# Antibody variants against the putative acetolactate synthase small subunit

The target was the putative acetolactate synthase small subunit: MRYQLDLVLKPVEGALLRAIGMAERRGFAPLSIRGASAADDAGRWHLQMVVDGTRPGESLRLQMEKVYDCESVRVTALDVAP

The starting antibody Fv, numbered sequentially along each chain: VH: QVQLQESGPGLVKPSETLSLTCTVSGFSDNNNIIHWVRQAPGKGLEWLGVIYPNLLTLYNTPFTSRLTISVDTSKNQFSLKLSSVTAADTAVYYCAREKFASLAHWGQGTLVTVSS VL: EIVLTQSPDFQSVTPKEKVTITCRASQSVHKNLHWYQQKPDQSPKLLIKHASILASGIPSRFSGSGSGTDFTLTINSLEAEDAATYYCQQSSVYPSTFGQGTKLEIK

Predicted complex (target, then binder):
């Protein structure tokens, strides 16, 4: 099942790599990554990532929400049947 | 300044297709997550759907068979088409740009009346 | 689908008083809850994002609090220009949903 992650990260050293590594460590393989730091938002990172995994996307959302670096997390299933 | 402008016909006949365009300007990237929201006269806000820069498109459940949201990325023009309209589809239609999961920028809205 | 229920539906208030509006979610949305102000014949305007973060250009008399299922919008010293309808919105899961609205009127 593929999922899109919409993340807002604090502008702290290593936050970007920790967020990506967290998803991979939890069994969600990154397929694409895009984002940038936002000078007009105190330097926060806005990250959009597509991942593939066999675990429920809700479990990833809950785990990411517990991470100090993450201010906002949304997980959307991409392979939803009609 | 980020600006959104809805446009389309103000009047649509029952059973026909409502077609709207949202033009987005005032920024330097193509990372537009665009939502459509409508508001029937005297009623609350109703979320219709969203389109992502990677063309992921999601619709509110009642609209999955009638609603199409699309984009012309070369023009930053977003389109909404709602087929088989009835009087219940009379509303002000808004496009809004998401930032940080919140709807930070809204168009002025366009009233669409469904009447014979 | 996550249902958002606002309280009250309507409130008539005196200028300079404190106003409290609540939003209850049918299941946890963590802090993915946002508040909008809509004045007559205008588009909604973002007031508060992520439960408690004031949007750019919004006066400090507005504040938000809560997490999970129970959220509050507070106006500490109501001004006449605050007469409007207020909506909460969750962005935790699709379909995104709005509360039914709370209309504030000035006495």
């Amino acid at each position: 099942m593929r999922y899109q992650l919409d993340l807002v990260l604090k502008p702290v050293e290593g936050a970007l790599l920790r967020a990506i590594g967290m998803a991979e460590r939890r069994g969600f393989a990154p397929l694409s990554i895009r984002g940038a730091s936002a000078a007009d938002d105190a330097g926060r990172w806005h990250l959009q990532m597509v991942v593939d995994g066999t675990r429920p996307g809700e479990s990833l959302r809950l785990q990411m929400e517990k991470v100090y670096d993450c201010e906002s997390v949304r997980v959307t299933a991409l392979d939803v049947a009609p | 300044q980020v600006q959104l402008q809805e446009s389309g016909p103000g009047l649509v006949k029952p059973s026909e297709t409502l077609s709207l365009t949202c033009t987005v300007s005032g920024f330097s990237d193509n990372n537009n997550i665009i939502h459509w929201v409508r508001q029937a006269p005297g009623k609350g806000l109703e979320w219709l759907g969203v389109i992502y820069p990677n063309l992921l498109t999601l619709y509110n459940t009642p609209f999955t068979s009638r609603l199409t949201i699309s984009v012309d990325t070369s023009k930053n023009q977003f389109s909404l088409k709602l087929s088989s309209v009835t009087a219940a589809d009379t509303a002000v239609y808004y496009c809004a740009r998401e930032k940080f999961a919140s709807l930070a920028h809204w168009g002025q809205g366009t009233l669409v009346t469904v009447s014979s | 689908e996550i249902v958002l229920t606002q309280s009250p539906d309507f409130q008539s208030v005196t200028p300079k008083e404190k106003v409290t509006i609540t939003c209850r979610a049918s299941q946890s949305v963590h802090k993915n809850l946002h508040w909008y102000q809509q004045k007559p014949d205008q588009s909604p305007k973002l007031l508060i994002k992520h439960a408690s973060i004031l949007a750019s250009g919004i006066p400090s008399r507005f504040s938000g609090s809560g997490s999970g299922t129970d959220f509050t919008l507070t106006i500490n010293s109501l001004e006449a220009e605050d007469a409007a309808t207020y909506y909460c919105q969750q962005s935790s899961v699709y379909p995104s949903t709005f509360g039914q609205g709370t209309k504030l009127e000035i006495k």

All structures and effects on binding described here came from computation, not from experiment.

## The heavy-chain loops and CDR-L2

Step 1 made the heavy-chain replacements N54E/K99D. Neither Asn54 in CDR-H2 nor Lys99 in CDR-H3 had a consistent contact with the target. The variant was predicted to bind far worse than the start and was dropped. It had no reliable bound structure, so contacts could not explain the loss. Added negative charge may have been a poor match for a target surface with several acidic residues.

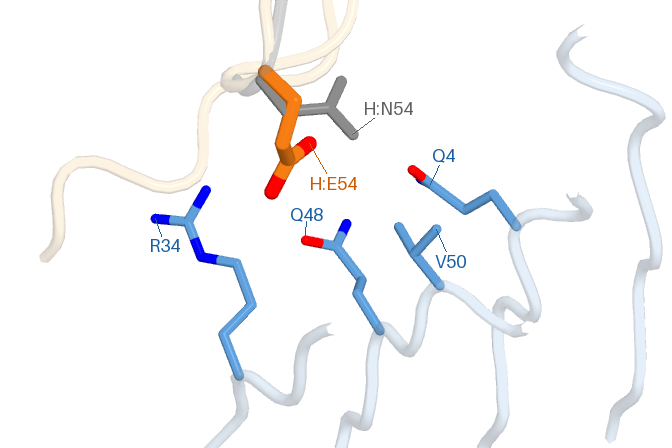
Heavy-chain N54E overlaid on the starting pose near target Gln4, Arg34, Gln48 and Val50, with the old side chain gray, the new one orange and target residues blue. In every panel, a dashed line is a polar contact in that particular model; the text follows the consensus of the predictions, so the two can differ.

Step 2 tried light-chain I53L in CDR-L2, where Ile53 had no lasting target contact. Predicted binding was essentially unchanged, and the start remained the running best. Leu53 rested against target Arg44, but that contact apparently added little.

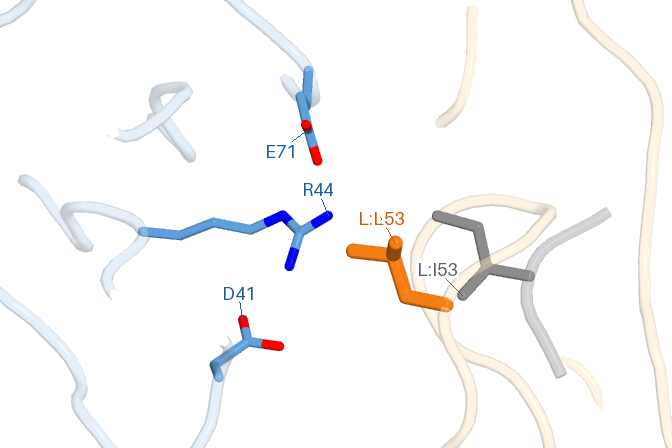
Light-chain I53L beside target Asp41, Arg44 and Glu71.

Step 3 combined heavy-chain Y52H/E98R. Tyr52 had lain against target Gln4 and hydrogen-bonded to target Arg74, while Glu98 formed a salt bridge with the same arginine. The pair was computed to be strongly unfavorable and was discarded. No dependable pose emerged. Putting a positive charge opposite Arg74 probably turned attraction into repulsion, and the shorter histidine may also have lost the tyrosine's contacts.

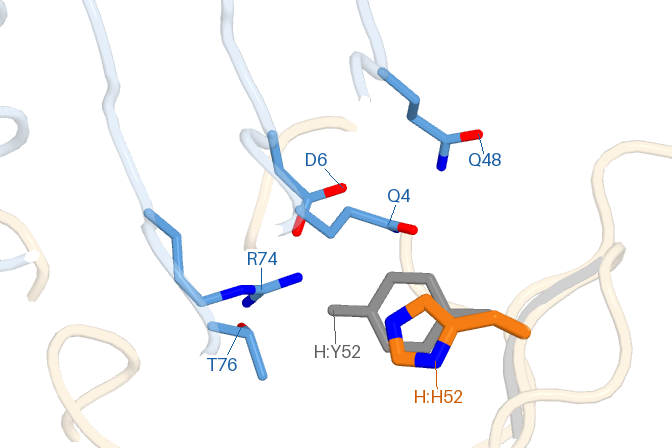
Heavy-chain Y52H overlaid on the starting pose, with target Gln4, Asp6, Gln48, Arg74 and Thr76.

In step 4, heavy-chain F100E/A101W changed two neighbors in CDR-H3. Phe100 had leaned on target His46, and Ala101 only grazed target Arg74. Predicted binding fell sharply, so neither was kept. The complex could not be modelled with confidence. Trading an aromatic ring for a carboxylate could have cost packing, and tryptophan may not have fitted in an alanine's space.

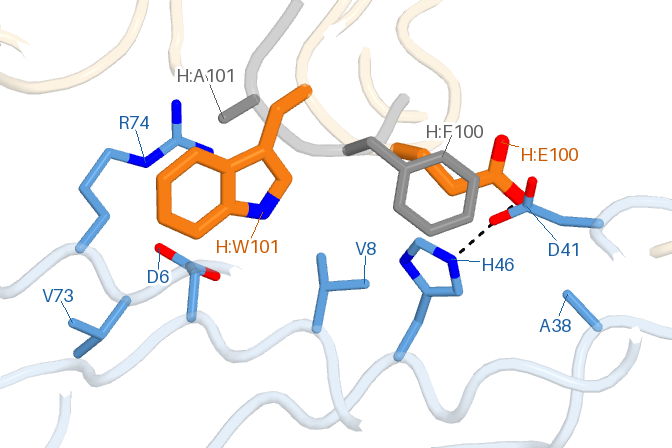
Heavy-chain F100E/A101W among target residues including Asp6, His46 and Arg74.

Step 5 made heavy-chain E98Q alone, changing the salt-bridge partner of target Arg74. It was predicted to bind worse than the running best and was set aside. Its placement on the target was uncertain. Glutamine has nearly the shape of glutamate and can still hydrogen-bond, so the loss suggested that the negative charge itself mattered here.

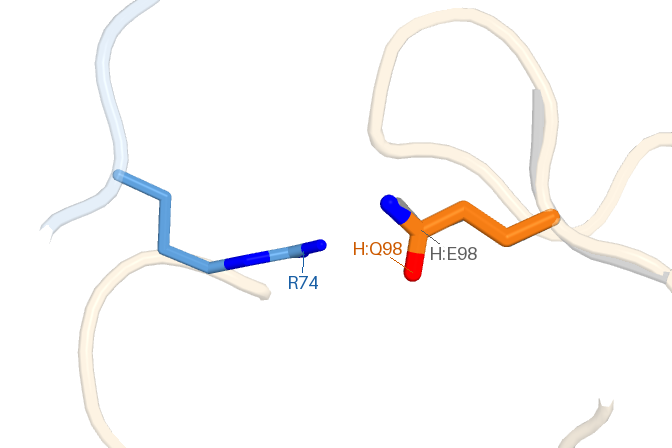
Heavy-chain E98Q overlaid on the starting pose opposite target Arg74.

## CDR-L3 and the neighboring heavy-chain loops

Step 6 introduced light-chain S92G, at a serine that only brushed target Arg61 and Arg74. The replacement was computed to be about neutral and was not carried forward. Gly92 kept a marginal contact with Arg74, and the serine hydroxyl had probably contributed little.

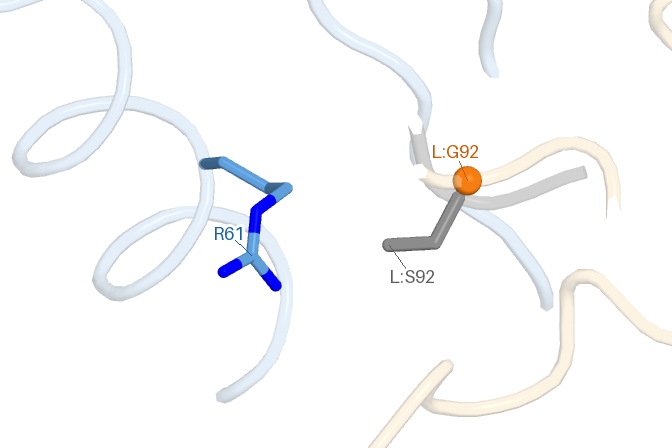
Light-chain S92G near target Arg61.

Step 7 paired heavy-chain E98Y with light-chain Y94S. Glu98 had supplied the salt bridge to target Arg74, and Tyr94 had hydrogen-bonded to that arginine while lying against it and target Thr76. The variant was predicted to bind much worse, leaving the running best in place. No convincing complex was obtained. Removing two partners of Arg74 together was a likely cause, though their shares could not be separated.

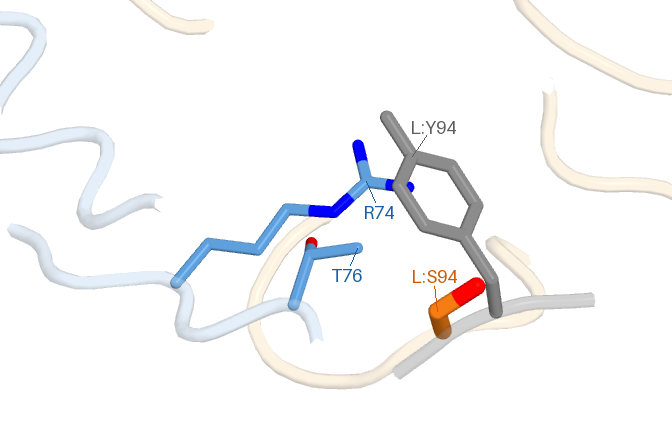
Light-chain Y94S with target Arg74 and Thr76.

Step 8 joined heavy-chain F100K to light-chain S91W. Phe100 had sat against target His46, while Ser91 made a glancing contact with target Arg74. This combination was computed to be highly unfavorable and was dropped. Its binding geometry was unresolved. A flexible, charged lysine may have been a poor substitute for a flat ring, or tryptophan may have crowded the space around Arg74.

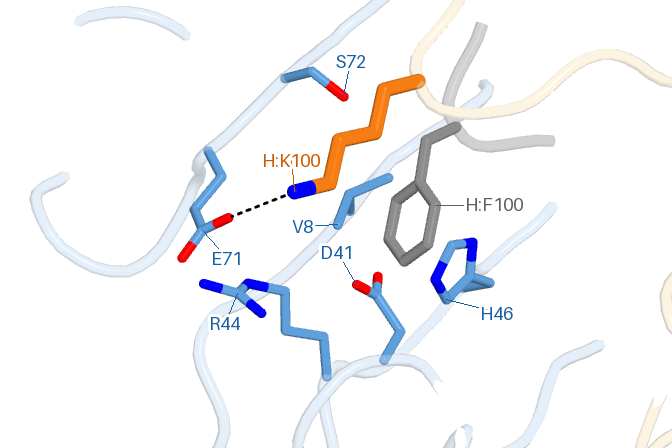
Heavy-chain F100K with target residues including Val8, Arg44 and His46.

## CDR-H2 and the light-chain surface around CDR-L2

Step 9 tested heavy-chain Y52E/N54T. Tyr52 had contacted target Gln4 and Arg74, whereas Asn54 had no regular partner. The design was predicted to bind far worse, and the start again stayed the running best. There was no trustworthy pose to inspect. Loss of the tyrosine's reach and aromatic surface was a plausible cause, although the threonine could have contributed.

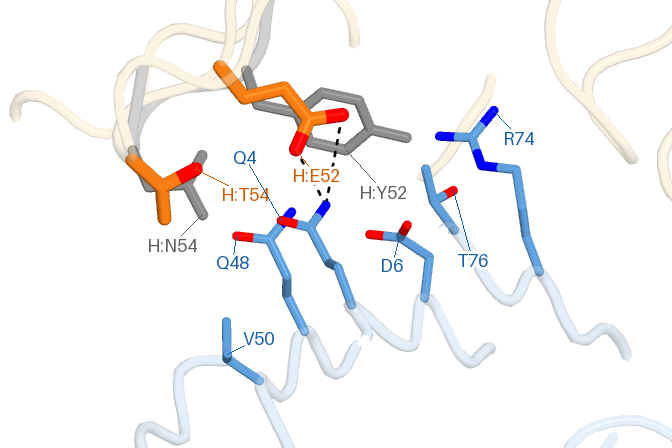
Heavy-chain Y52E/N54T facing target residues including Gln4, Gln48 and Arg74.

Step 10 combined heavy-chain L56T with light-chain K49Q. Leu56 in CDR-H2 had rested on target Leu78, and Lys49, a framework residue, had just reached target Asp41. The pair was predicted to bind better and became the running best.

Thr56 kept the Leu78 contact, also touched target Asp79 and hydrogen-bonded to its backbone. Gln49 only skimmed target His46. Elsewhere, heavy-chain Asn54 gained a hydrogen bond to the Asp79 backbone, heavy-chain Asn31 met target Arg34, and heavy-chain Phe100 met target Gly35. Threonine offers a methyl group for packing and a hydroxyl for an exposed backbone, which may have suited this target loop. Neither replacement was tested alone, however.

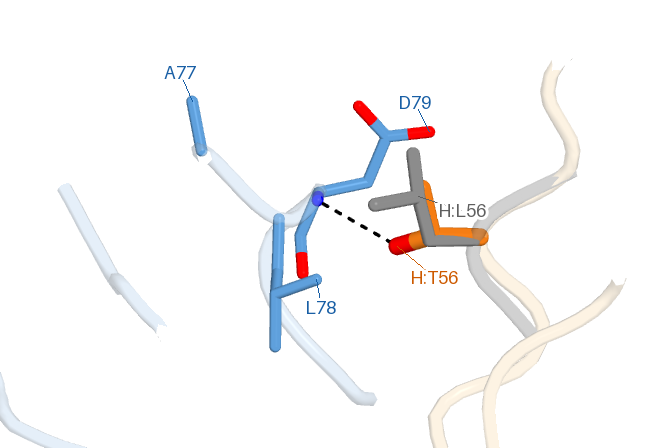
Heavy-chain L56T, with the old binder overlaid on the new pose, beside target Ala77, Leu78 and Asp79.

Step 11 added heavy-chain Y52K and light-chain Y94D to that design. In the running best, Tyr52 lay against target Gln4, Thr76 and Leu78, and Tyr94 against Thr76. The change was computed to be very unfavorable and was not retained. The antibody could not be placed reliably. Both rings had covered the same region of the target's strands, and charged side chains probably could not reproduce that packing.

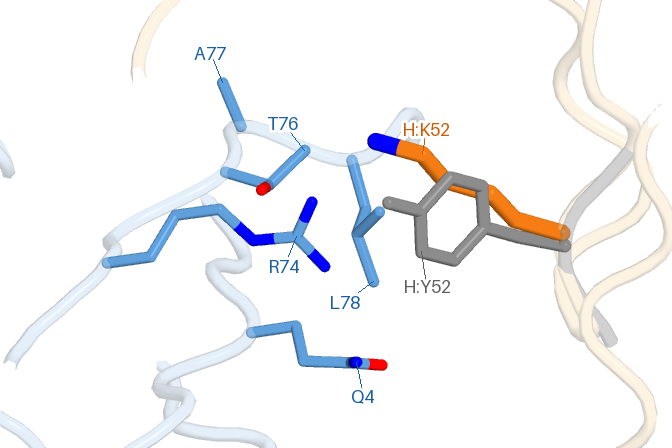
Heavy-chain Y52K overlaid on the earlier pose, near target Gln4, Arg74, Thr76 and Leu78.

Step 12 made light-chain I53L/S91R. By then Ile53 touched target Val8, Asp41 and Arg44, and the backbone of Ser91 hydrogen-bonded to target Arg74. Binding was predicted to be far worse, so the running best stood. No well-defined pose resulted. Since I53L had been neutral in step 2, suspicion fell on Arg91, which would bring bulk and positive charge close to Arg74.

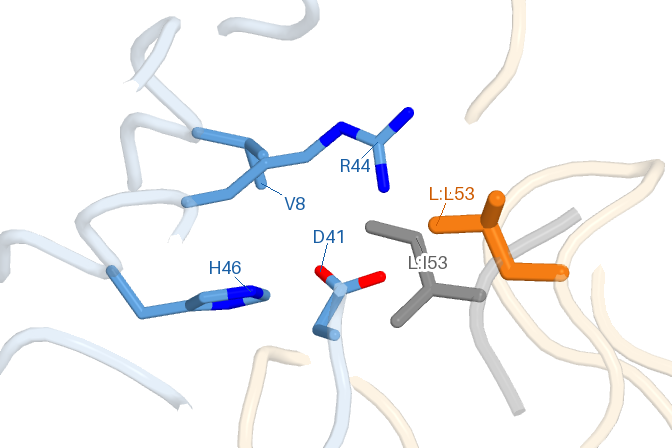
Light-chain I53L with target Val8, Asp41, Arg44 and His46.

Step 13 coupled light-chain I53L with heavy-chain L58F. Ile53 had the same three target partners, while Leu58 in CDR-H2 had no persistent contact. The variant was predicted to bind better, and both replacements entered the running best.

Phe58 reached target Thr76, and Leu53 retained the contacts with target Val8, Asp41 and Arg44. The hydrogen bond from heavy-chain Asn54 to the target Asp79 backbone was lost. The larger ring plausibly helped by spanning a gap that leucine could not, although L58F was never tried alone.

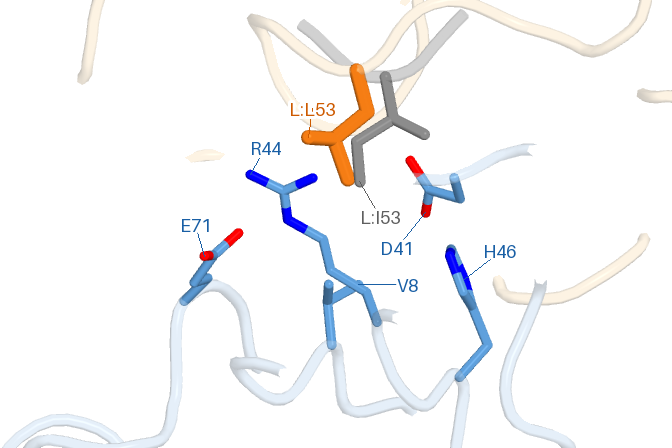
Light-chain I53L among target Val8, Asp41, Arg44, His46 and Glu71.

## CDR-L1 and the target strand beside it

Step 14 tried light-chain K31G, at a lysine in only faint contact with target Glu71 and Ser72. It was computed to be favorable and became the running best.

Gly31 had the same faint contacts, and the differences lay elsewhere. Light-chain His30 left target Arg61 and settled against target Glu65 and Ser72. Heavy-chain Phe100 gained target Ala36, while light-chain Leu53 lost target Asp41. Glycine permits backbone conformations that other residues resist, so it may have let the loop seat its neighbors better.

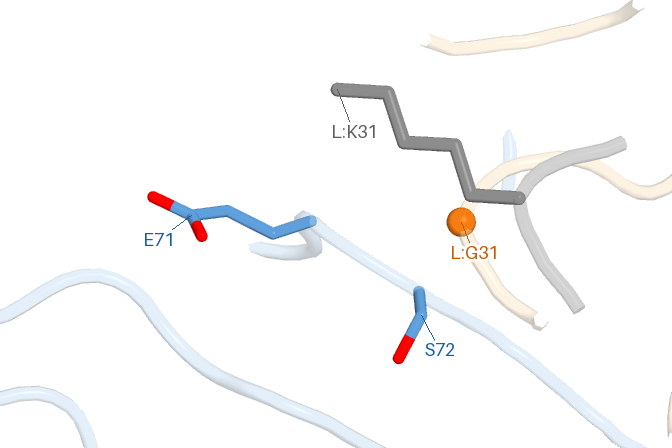
Light-chain K31G next to target Glu71 and Ser72.

Step 15 made light-chain N32L, at an asparagine that hydrogen-bonded to the backbone of target Val73. It was predicted to bind far worse and was discarded.

Leu32 lay against target Arg74, but its side chain could not form the hydrogen bond. Heavy-chain Phe100 exchanged target Gly35 and Ala36 for Leu47, heavy-chain Ala101 gained Arg74, and light-chain His30 lost target Glu65. The asparagine had probably helped align the antibody along this strand, and the new packing apparently did not compensate.

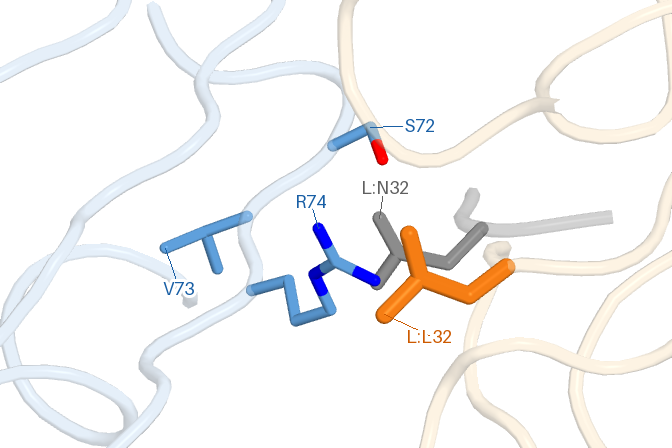
Light-chain N32L alongside target Ser72, Val73 and Arg74.

## The whole interface

The best design overall came from step 14 and was predicted to bind far better than the start. It carried heavy-chain L56T/L58F and light-chain K31G/K49Q/I53L.

Its sequences were: VH: QVQLQESGPGLVKPSETLSLTCTVSGFSDNNNIIHWVRQAPGKGLEWLGVIYPNLTTFYNTPFTSRLTISVDTSKNQFSLKLSSVTAADTAVYYCAREKFASLAHWGQGTLVTVSS VL: EIVLTQSPDFQSVTPKEKVTITCRASQSVHGNLHWYQQKPDQSPKLLIQHASLLASGIPSRFSGSGSGTDFTLTINSLEAEDAATYYCQQSSVYPSTFGQGTKLEIK

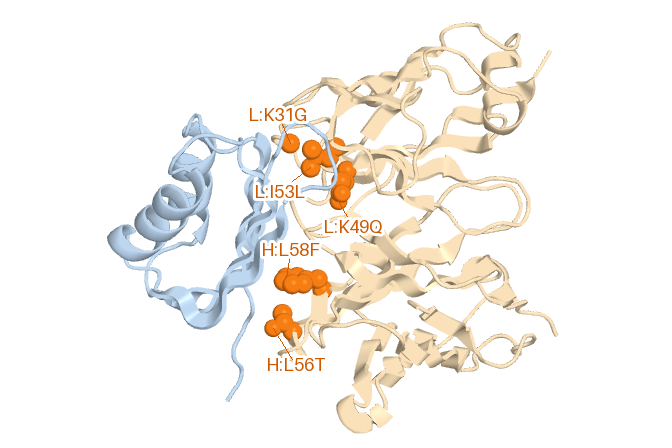
The whole final complex, with the target pale blue, the binder pale orange and side chains that differ from the start as orange spheres.

The predictions favored surrounding target Arg74 with complementary partners: a carboxylate at heavy-chain Glu98, despite nearby target Asp6, and hydrogen bonds from light-chain Tyr94 and the backbone of light-chain Ser91. Aromatic rings covered the adjoining surface, with heavy-chain Tyr52 on target Gln4 and Leu78, heavy-chain Phe58 on target Thr76, and heavy-chain Phe100 on target Gly35, Ala36, His46 and Gln48.

Where target backbone was available, the favored design offered small polar side chains: light-chain Asn32 for target Val73, and heavy-chain Thr56 and Asn54, whose bond had returned, for target Asp79. It also had glycine beside light-chain His30, and an aliphatic side chain at light-chain position 53 against target Val8 and Arg44.

The predictions argued against neutralizing heavy-chain Glu98 or making light-chain Asn32 hydrophobic. On the less direct evidence of paired replacements, they also disfavored exchanging the interface rings for charged residues, adding acids at heavy-chain positions 54 and 99, and putting bulk or positive charge at light-chain position 91, next to target Arg74.